Client: What is the target, and where is the site?

Consultant: It is a bacterial protein containing a TetR-type helix-turn-helix domain. The site is a mostly helical surface with an adjoining loop, and the binder is a nanobody.

Client: The target sequence is: MVRDAEATRQRLLEAARDEFATYGIAGARVDRIAAAAQSNKAQIYHYFGNKDGLFDAVFDDMCRVTLDEVPIDATDLPEYAGRLFDSYRRRPWVQRIATWYRLERASTADLLPIVVASNTAKIEAISAAQRAGTLPDRFAPSVLLGLVLHLSGFWSSNTPEFDAAVDIASPDAQRRVVVDAVAALVS

The starting nanobody, numbered sequentially along its chain, is: QVQLVESGGGLVQAGGSLRLSCAASGSISSIYVMGWYRQAPGKQRELVATIISSGLIIYADSVKGRFTISRDNAKNTVYLQMNSLKPEDTAVYYCRHLDVTRKTVDDYWGQGTQVTVSS

Computed backbone of the complex, before any changes:
């Protein structure tokens, strides 16, 4: 019973992740998610309340995984950004879902609490490094975090026109661009 | 509303240890940032250590390897184990709790507890 419920919840999360990555929040359909998870809509409402609650759970799960895999290192922000690049390469749905979130939820008053908490901790790590003199204070700590995070995802949201113009295809070369860009930013 | 009660401060000789506690009570959400800050006379308040509800921990460089932050989730209590204390660690230590919901971000501070490290 408990193991069956946990397995069902996990299948729903994975199916929802794939649906949201493909169709966004507005375009996602709970009936497709339920079918893909070999479940039903009543189970989605039972575990997650509604489609927005399901999206929040998916976003929360991917944030927790990223935080665990790639903890911030304010003593080496270039390598931190490189490790984020590696993580996004392994889990391409992360940047797709983050993009849909920015497009569809940015104007709402609602917060994703895990994002607020994690950003607060990361900003504090950067601020402490700036006060210690180990990072430049050219940017406010929140702005520097934002720039680093944005650069770490640089290769995840290219257009076909840019892909045709750029001659950097190997993952190692792409990673070096991210690392070097952040190194220049914090020099 | 969240109330914070710090304890465990005091006078200690250099090289000694202290353990600070910060108990949070009231309406506490499942997502939070808790931590310790310190302020020496004539200086600005500075971060010592932070822990978030997911388990991420951040230390100031000046305390890494000497201080350990931990949390007892059942008691909503955060601890700071301070080892190898130096006179430079002398300060008032403040507990902070940032309580985060879908709608609100509320920032709470304790009254502070004095830590004095004699040479």
């Amino acid at each position: 019973m408990v193991r069956d419920a946990e397995a069902t919840r996990q299948r729903l999360l994975e199916a929802a992740r794939d649906e949201f990555a493909t169709y966004g929040i507005a375009g996602a359909r709970v009936d497709r998610i339920a079918a893909a998870a070999q479940s039903n809509k009543a189970q989605i409402y039972h575990y997650f309340g509604n489609k927005d609650g399901l999206f929040d759970a998916v976003f929360d799960d991917m944030c927790r995984v990223t935080l665990d895999e790639v903890p911030i290192d304010a003593t080496d922000l270039p390598e931190y950004a490189g490790r984020l690049f590696d993580s996004y390469r392994r889990r391409p749905w992360v940047q797709r879902i983050a993009t849909w979130y920015r497009l569809e939820r940015a104007s709402t008053a609602d917060l994703l609490p895990i994002v607020v908490a994690s950003n607060t901790a990361k900003i504090e790590a950067i601020s402490a490094a700036q006060r210690a003199g180990t990072l430049p204070d050219r940017f406010a700590p929140s702005v520097l975090l934002g720039l680093v995070l944005h650069l770490s995802g640089f290769w995840s949201s290219n257009t076909p026109e840019f892909d045709a113009a750029v001659d950097i295809a190997s993952p190692d070369a792409q990673r070096r661009v991210v690392v070097d860009a952040v190194a220049a930013l914090v020099s | 509303q969240v109330q914070l009660v710090e304890s465990g401060g005091g006078l200690v000789q250099a090289g000694g240890s202290l353990r600070l506690s910060c108990a949070a009570s009231g309406s506490i959400s499942s997502i939070y940032v808790m931590g310790w800050y310190r302020q020496a006379p004539g200086k600005q308040r500075e971060l010592v250590a932070t822990i978030i509800s997911s388990g991420l921990i951040i230390y100031a460089d000046s305390v890494k390897g000497r201080f350990t932050i931990s949390r007892d989730n059942a008691k909503n209590t955060v601890y700071l184990q301070m080892n190898s204390l130096k006179p430079e660690d002398t300060a008032v230590y403040y507990c902070r709790h940032l309580d985060v919901t879908r709608k609100t971000v509320d920032d709470y501070w304790g009254q502070g507890t004095q830590v004095t490290v004699s040479s």

What kind of evidence do we have?

Consultant: Every structure and every effect on binding here is computed by prediction, and none is measured.

Client: What does p.Ile52Tyr do, in the binder's CDR2?

Consultant: The modelled interaction gets much weaker. Ile52 rests against target Ala117 and Ser118, whereas the tyrosine mutant has no reliably predicted pose. There is probably too little room for a large ring against this helix. The starting design remains our template, meaning the best design so far.

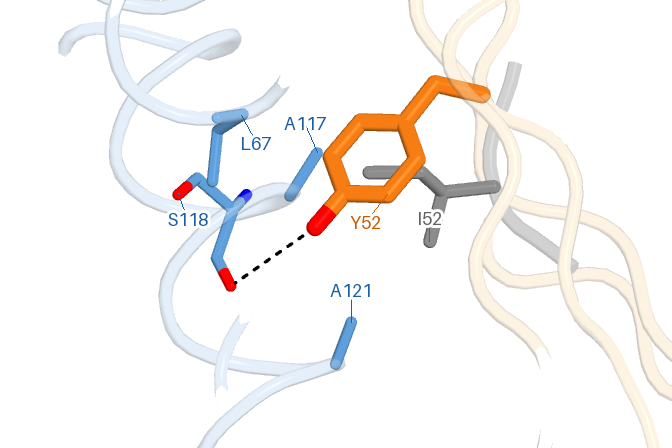
The p.Ile52Tyr substitution near target Ala117 and Ser118, with the old side chain gray, the new one orange and target residues blue. Here and below, any dashes link polar atoms that lie close in one sampled model; the discussion ignores those that don't recur across predictions.

Client: And p.Leu98Ser, in CDR3?

Consultant: It is predicted to be very harmful, so we keep leucine. Leu98 lies against target Thr120, and with serine the complex cannot be placed with confidence. A short polar side chain presumably fails to cover that spot.

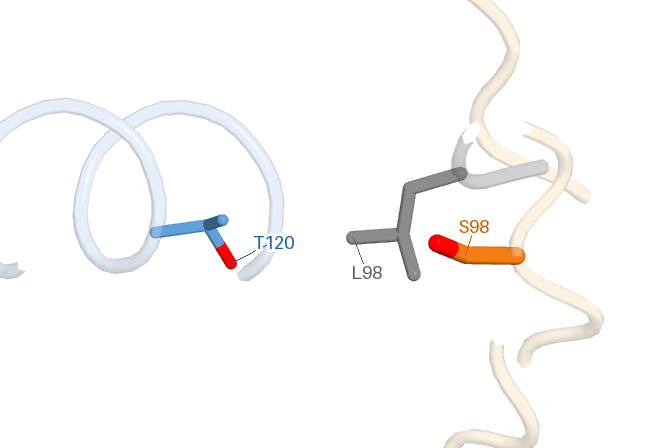
The p.Leu98Ser substitution beside target Thr120.

Client: How does p.Ser54Phe fare, back in CDR2?

Consultant: The modelled interaction gets stronger, and this mutant becomes the template. Ser54 only grazes target Arg64, Leu67 and Ile114, while phenylalanine packs against Arg64 and Ile114. The ring seems to fill a partly hydrophobic space that serine leaves open. Elsewhere, binder Ile52 picks up target Ala121, and binder Val33 loses Thr120.

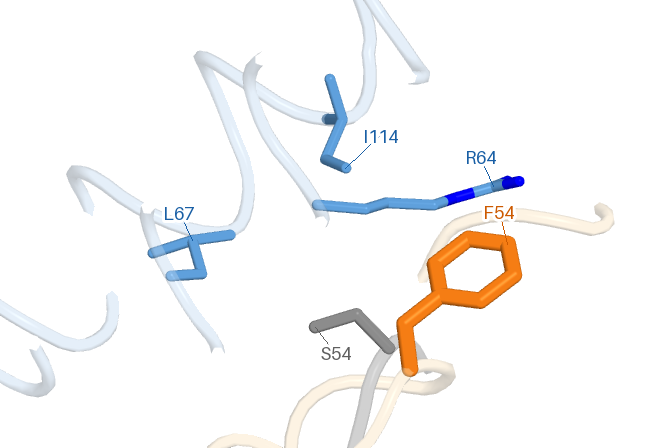
The p.Ser54Phe substitution with target Arg64, Leu67 and Ile114.

Client: What about p.Met34Arg + p.Leu56Met + p.Asp106Arg?

Consultant: The combination is predicted to be helpful, and all three pass into the template. In CDR2, Leu56 merely brushes target Leu67 and Pro71, but the longer, flexible methionine settles against Leu67 and Lys122. Position 34 in CDR1 and position 106 in CDR3 have no lasting target contact before or after. Methionine offers the most visible explanation, though no mutant separates its effect from that of the arginines.

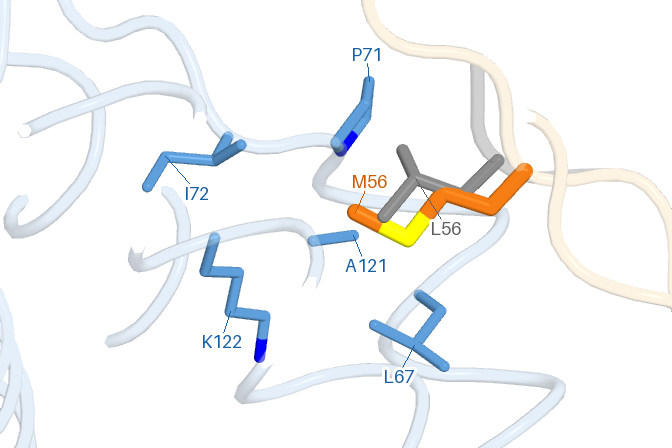
The p.Leu56Met substitution near target Leu67, Pro71 and Lys122.

Client: What happens with p.Leu98Met?

Consultant: The modelled interaction is about the same, so the template keeps leucine. Methionine covers target Thr120 as leucine does, although binder Val105 loses its contact with target Val116. Together with the serine result, this suggests that position 98 needs a sizeable hydrophobic side chain, with some freedom of shape.

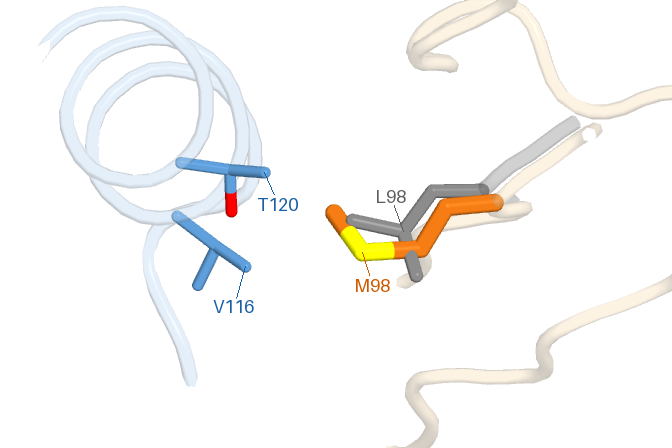
The p.Leu98Met substitution with target Val116 and Thr120.

Client: And p.Val33Met, in CDR1?

Consultant: It is predicted to be harmless but no help, and valine stays. Val33 sits on target Ala117, while methionine reaches along the helix to Thr120 and Ala121. Binder Met56 gains target Ser118 and binder Ile58 gains target Ile72, but binder Ile52 loses Ala121. The packing appears to be redistributed without a net gain.

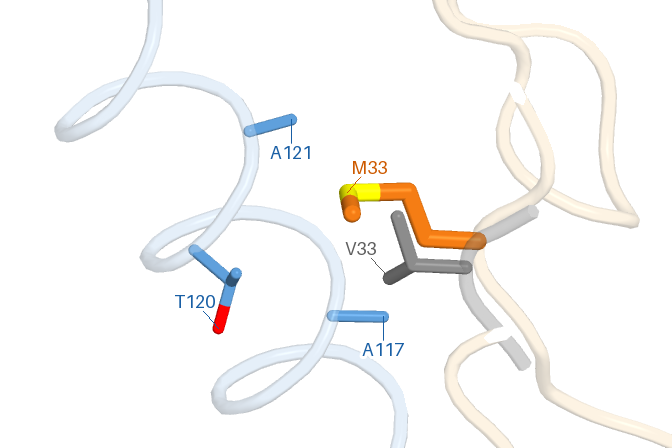
The p.Val33Met substitution facing target Ala117, Thr120 and Ala121.

Client: What does p.Ile31Leu do in the same loop?

Consultant: It makes the modelled interaction much weaker, and the template is unchanged. Ile31 packs against target Pro113, and leucine keeps that contact while adding Ile114, so the contacts do not explain the loss. Isoleucine branches closer to the backbone, which may suit the shape of this loop.

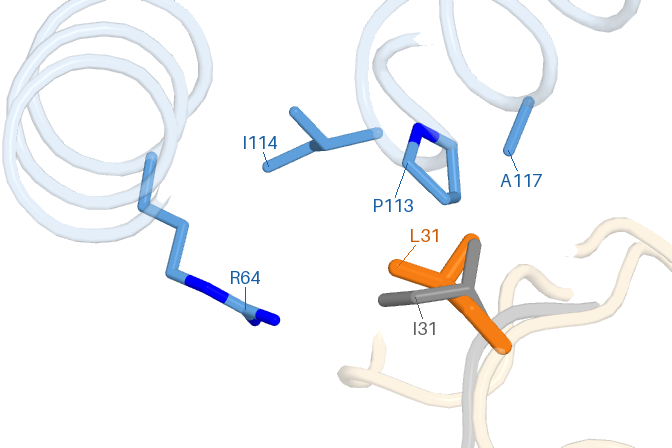
The p.Ile31Leu substitution near target Pro113 and Ile114.

Client: How about p.Ile52Leu + p.Ile58Leu + p.Val100Phe?

Consultant: This mutant is predicted to be very harmful and is set aside. In CDR2, leucine at 52 keeps target Ala117 and Ala121 but loses Ser118, and leucine at 58 keeps Ala121 but loses Ala125. In CDR3, Phe100 adds Ala117 and Thr120 to valine's contacts with Pro113 and Val116.

Binder Ile31 gains target Ile114 and binder Arg102 gains Pro113, but Arg102 loses its salt bridge to target Asp110. Binder Leu47 also comes off Glu124, and Leu98 off Thr120. The new shapes may shift how the nanobody sits, though no single substitution can be blamed.

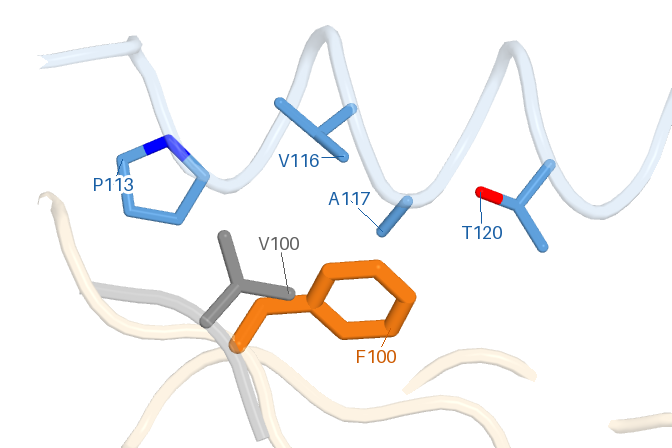
The p.Val100Phe substitution with target Pro113, Val116, Ala117 and Thr120.

Client: What is the prediction for p.Ile52Thr?

Consultant: The modelled interaction gets stronger, so threonine enters the template. Isoleucine packs against target Ala117, Ser118 and Ala121, whereas threonine only skims the alanines. Its neighbours take up the surface: binder Phe54 gains Ala117 and Ser118 while leaving Arg64, and binder Met56 gains Ser118. A smaller residue at 52 probably lets them settle onto the helix, which also fits the poor result with tyrosine.

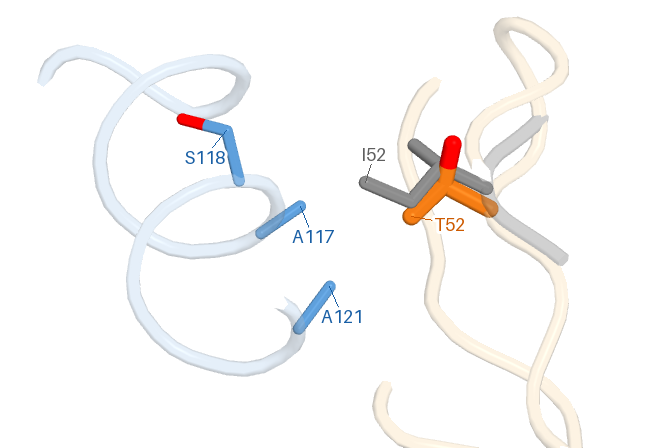
The p.Ile52Thr substitution opposite target Ala117, Ser118 and Ala121.

Client: And p.Phe54Glu + p.Arg102Phe + p.Lys103Arg?

Consultant: Together they are predicted to be very harmful, and none is kept. No dependable pose emerges, so only the old contacts can guide us. Binder Phe54 lies against target Leu67, Ile114, Ala117 and Ser118, a largely nonpolar patch likely to suit glutamate poorly.

In CDR3, Arg102 forms salt bridges with target Asp56 and Asp110, despite the like charge of target Arg105 nearby, and its backbone hydrogen-bonds to that of Leu111. Phenylalanine cannot make those salt bridges. Lys103 also pairs with Asp110, and arginine at least retains the charge. The individual effects remain unresolved.

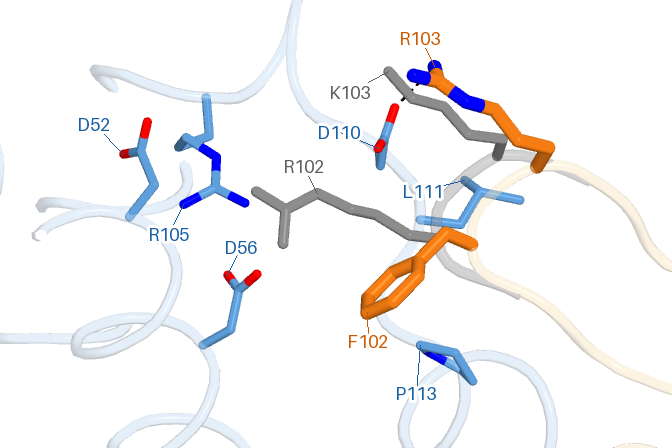
The p.Arg102Phe + p.Lys103Arg substitutions near target Asp56, Arg105, Asp110 and Leu111.

Client: What does p.Tyr32Asn do, in CDR1?

Consultant: The modelled interaction hardly changes, and the template retains tyrosine. Tyr32 makes only glancing contact with target Ala117, and asparagine makes no consistent contact. There seems to be little to lose at this position.

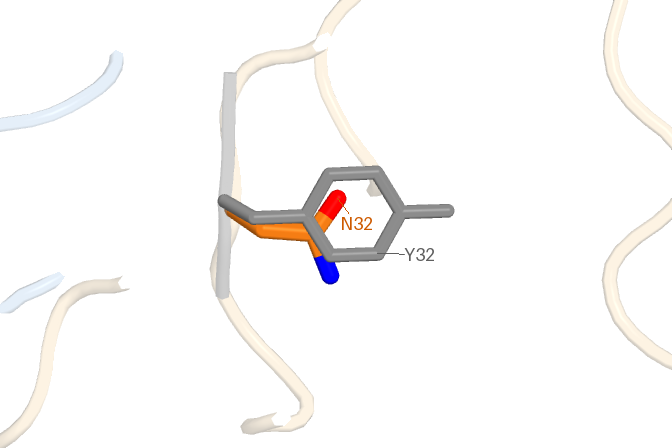
The p.Tyr32Asn substitution, with no target residue close enough to draw.

Client: How does p.Met56Ile + p.Leu98His + p.Lys103Tyr fare?

Consultant: The modelled interaction gets far weaker, so the template stands. Binder Met56 spans target Leu67, Ser118, Ala121 and Lys122, but the shorter isoleucine holds only Leu67. His98 preserves the packing on Thr120 and adds a hydrogen bond to it. Tyr103 gives up lysine's salt bridge to Asp110 and just brushes Asp110 and Leu111. Lost reach and lost charge are both plausible causes, and the effect of histidine alone is unknown.

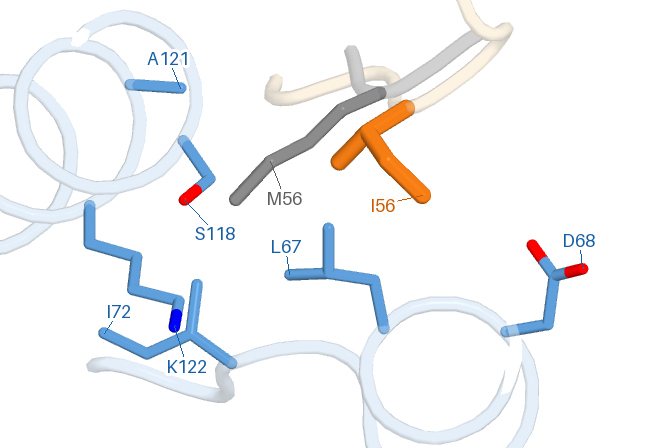
The p.Met56Ile substitution near target Leu67, Ser118, Ala121 and Lys122.

Client: What about p.Tyr32Phe?

Consultant: It is predicted to be neutral, and we stay with tyrosine. Without the hydroxyl, the faint contact with target Ala117 fades. Since both phenylalanine and asparagine are tolerated, this side chain probably contributes little to the interface.

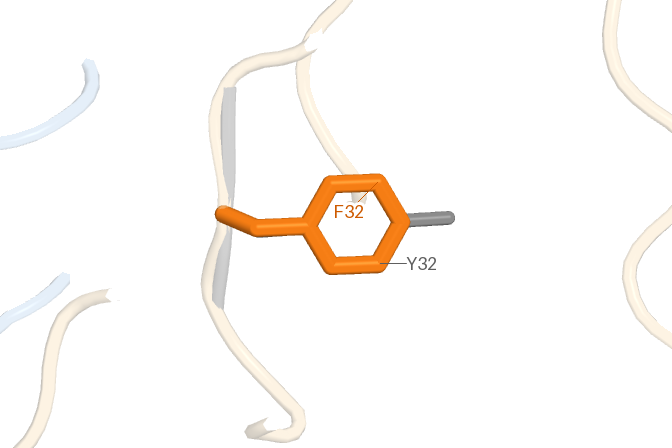
The p.Tyr32Phe substitution, with no target residue near enough to appear.

Client: And p.Ile58Tyr?

Consultant: That is predicted to be harmful, though less so than tyrosine at 52, and isoleucine stays. Ile58 covers target Ala121 and Ala125, while tyrosine contacts Ala125 and Ala128, a turn further along the helix. Losing Ala121 may cost more than reaching Ala128 returns.

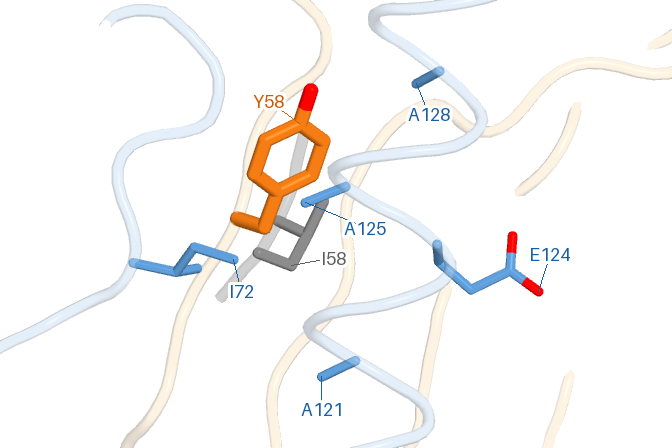
The p.Ile58Tyr substitution along target Ala121, Ala125 and Ala128.

Client: What happens with p.Thr101Ser, in CDR3?

Consultant: The modelled interaction stays essentially level, and the template keeps threonine. Either residue only lightly touches target Leu111 and Pro113, so the methyl group appears to matter little.

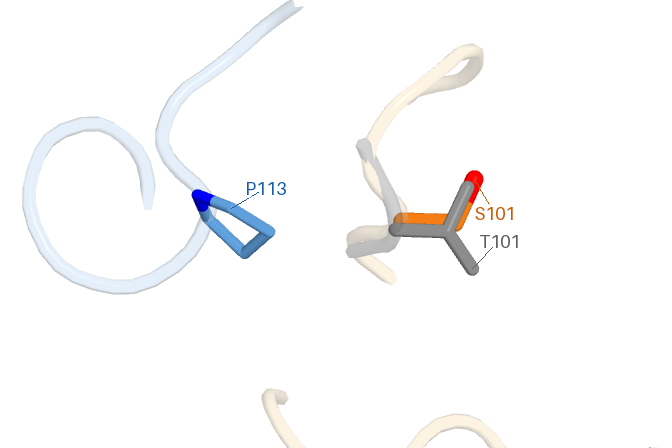
The p.Thr101Ser substitution beside target Pro113.

Client: Which design is best overall?

Consultant: It is the template carrying p.Met34Arg + p.Ile52Thr + p.Ser54Phe + p.Leu56Met + p.Asp106Arg. Its modelled interaction is far stronger than that of the starting nanobody, and its interface is predicted with confidence.

Its sequence is: QVQLVESGGGLVQAGGSLRLSCAASGSISSIYVRGWYRQAPGKQRELVATITSFGMIIYADSVKGRFTISRDNAKNTVYLQMNSLKPEDTAVYYCRHLDVTRKTVRDYWGQGTQVTVSS

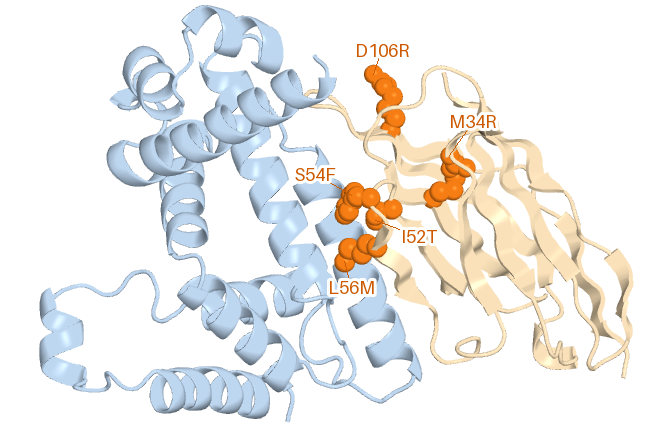
The whole final complex, with the target pale blue, the binder pale orange and side chains that differ from the start as orange spheres.

Client: So what does this target want from a binder?

Consultant: The predictions favor close hydrophobic packing along the target stretch from Pro113 to Ala125. In CDR2, that means an aromatic Phe54 against target Leu67 and Ile114, a long Met56 reaching Lys122, and Ile58 over Ala121 and Ala125, with a small threonine at 52 leaving room. Binder Ile31 and Val100 cover target Pro113, and leucine or methionine at 98 covers Thr120.

The favored design also has polar anchors. Binder Arg102 pairs with target Asp56 and Asp110, and Lys103 with Asp110, while binder Arg96 forms a salt bridge and Tyr37 a hydrogen bond with target Glu124. None of these is tested by a single substitution. Binder positions 32, 33 and 101 tolerate the changes tried.

The predictions argue against tyrosine at 52 or 58, serine at 98 and leucine at 31. Less certainly, since the evidence comes from combined substitutions, they also discourage a negative charge at 54, a shorter side chain at 56 and removing the positive charge at 102 or 103.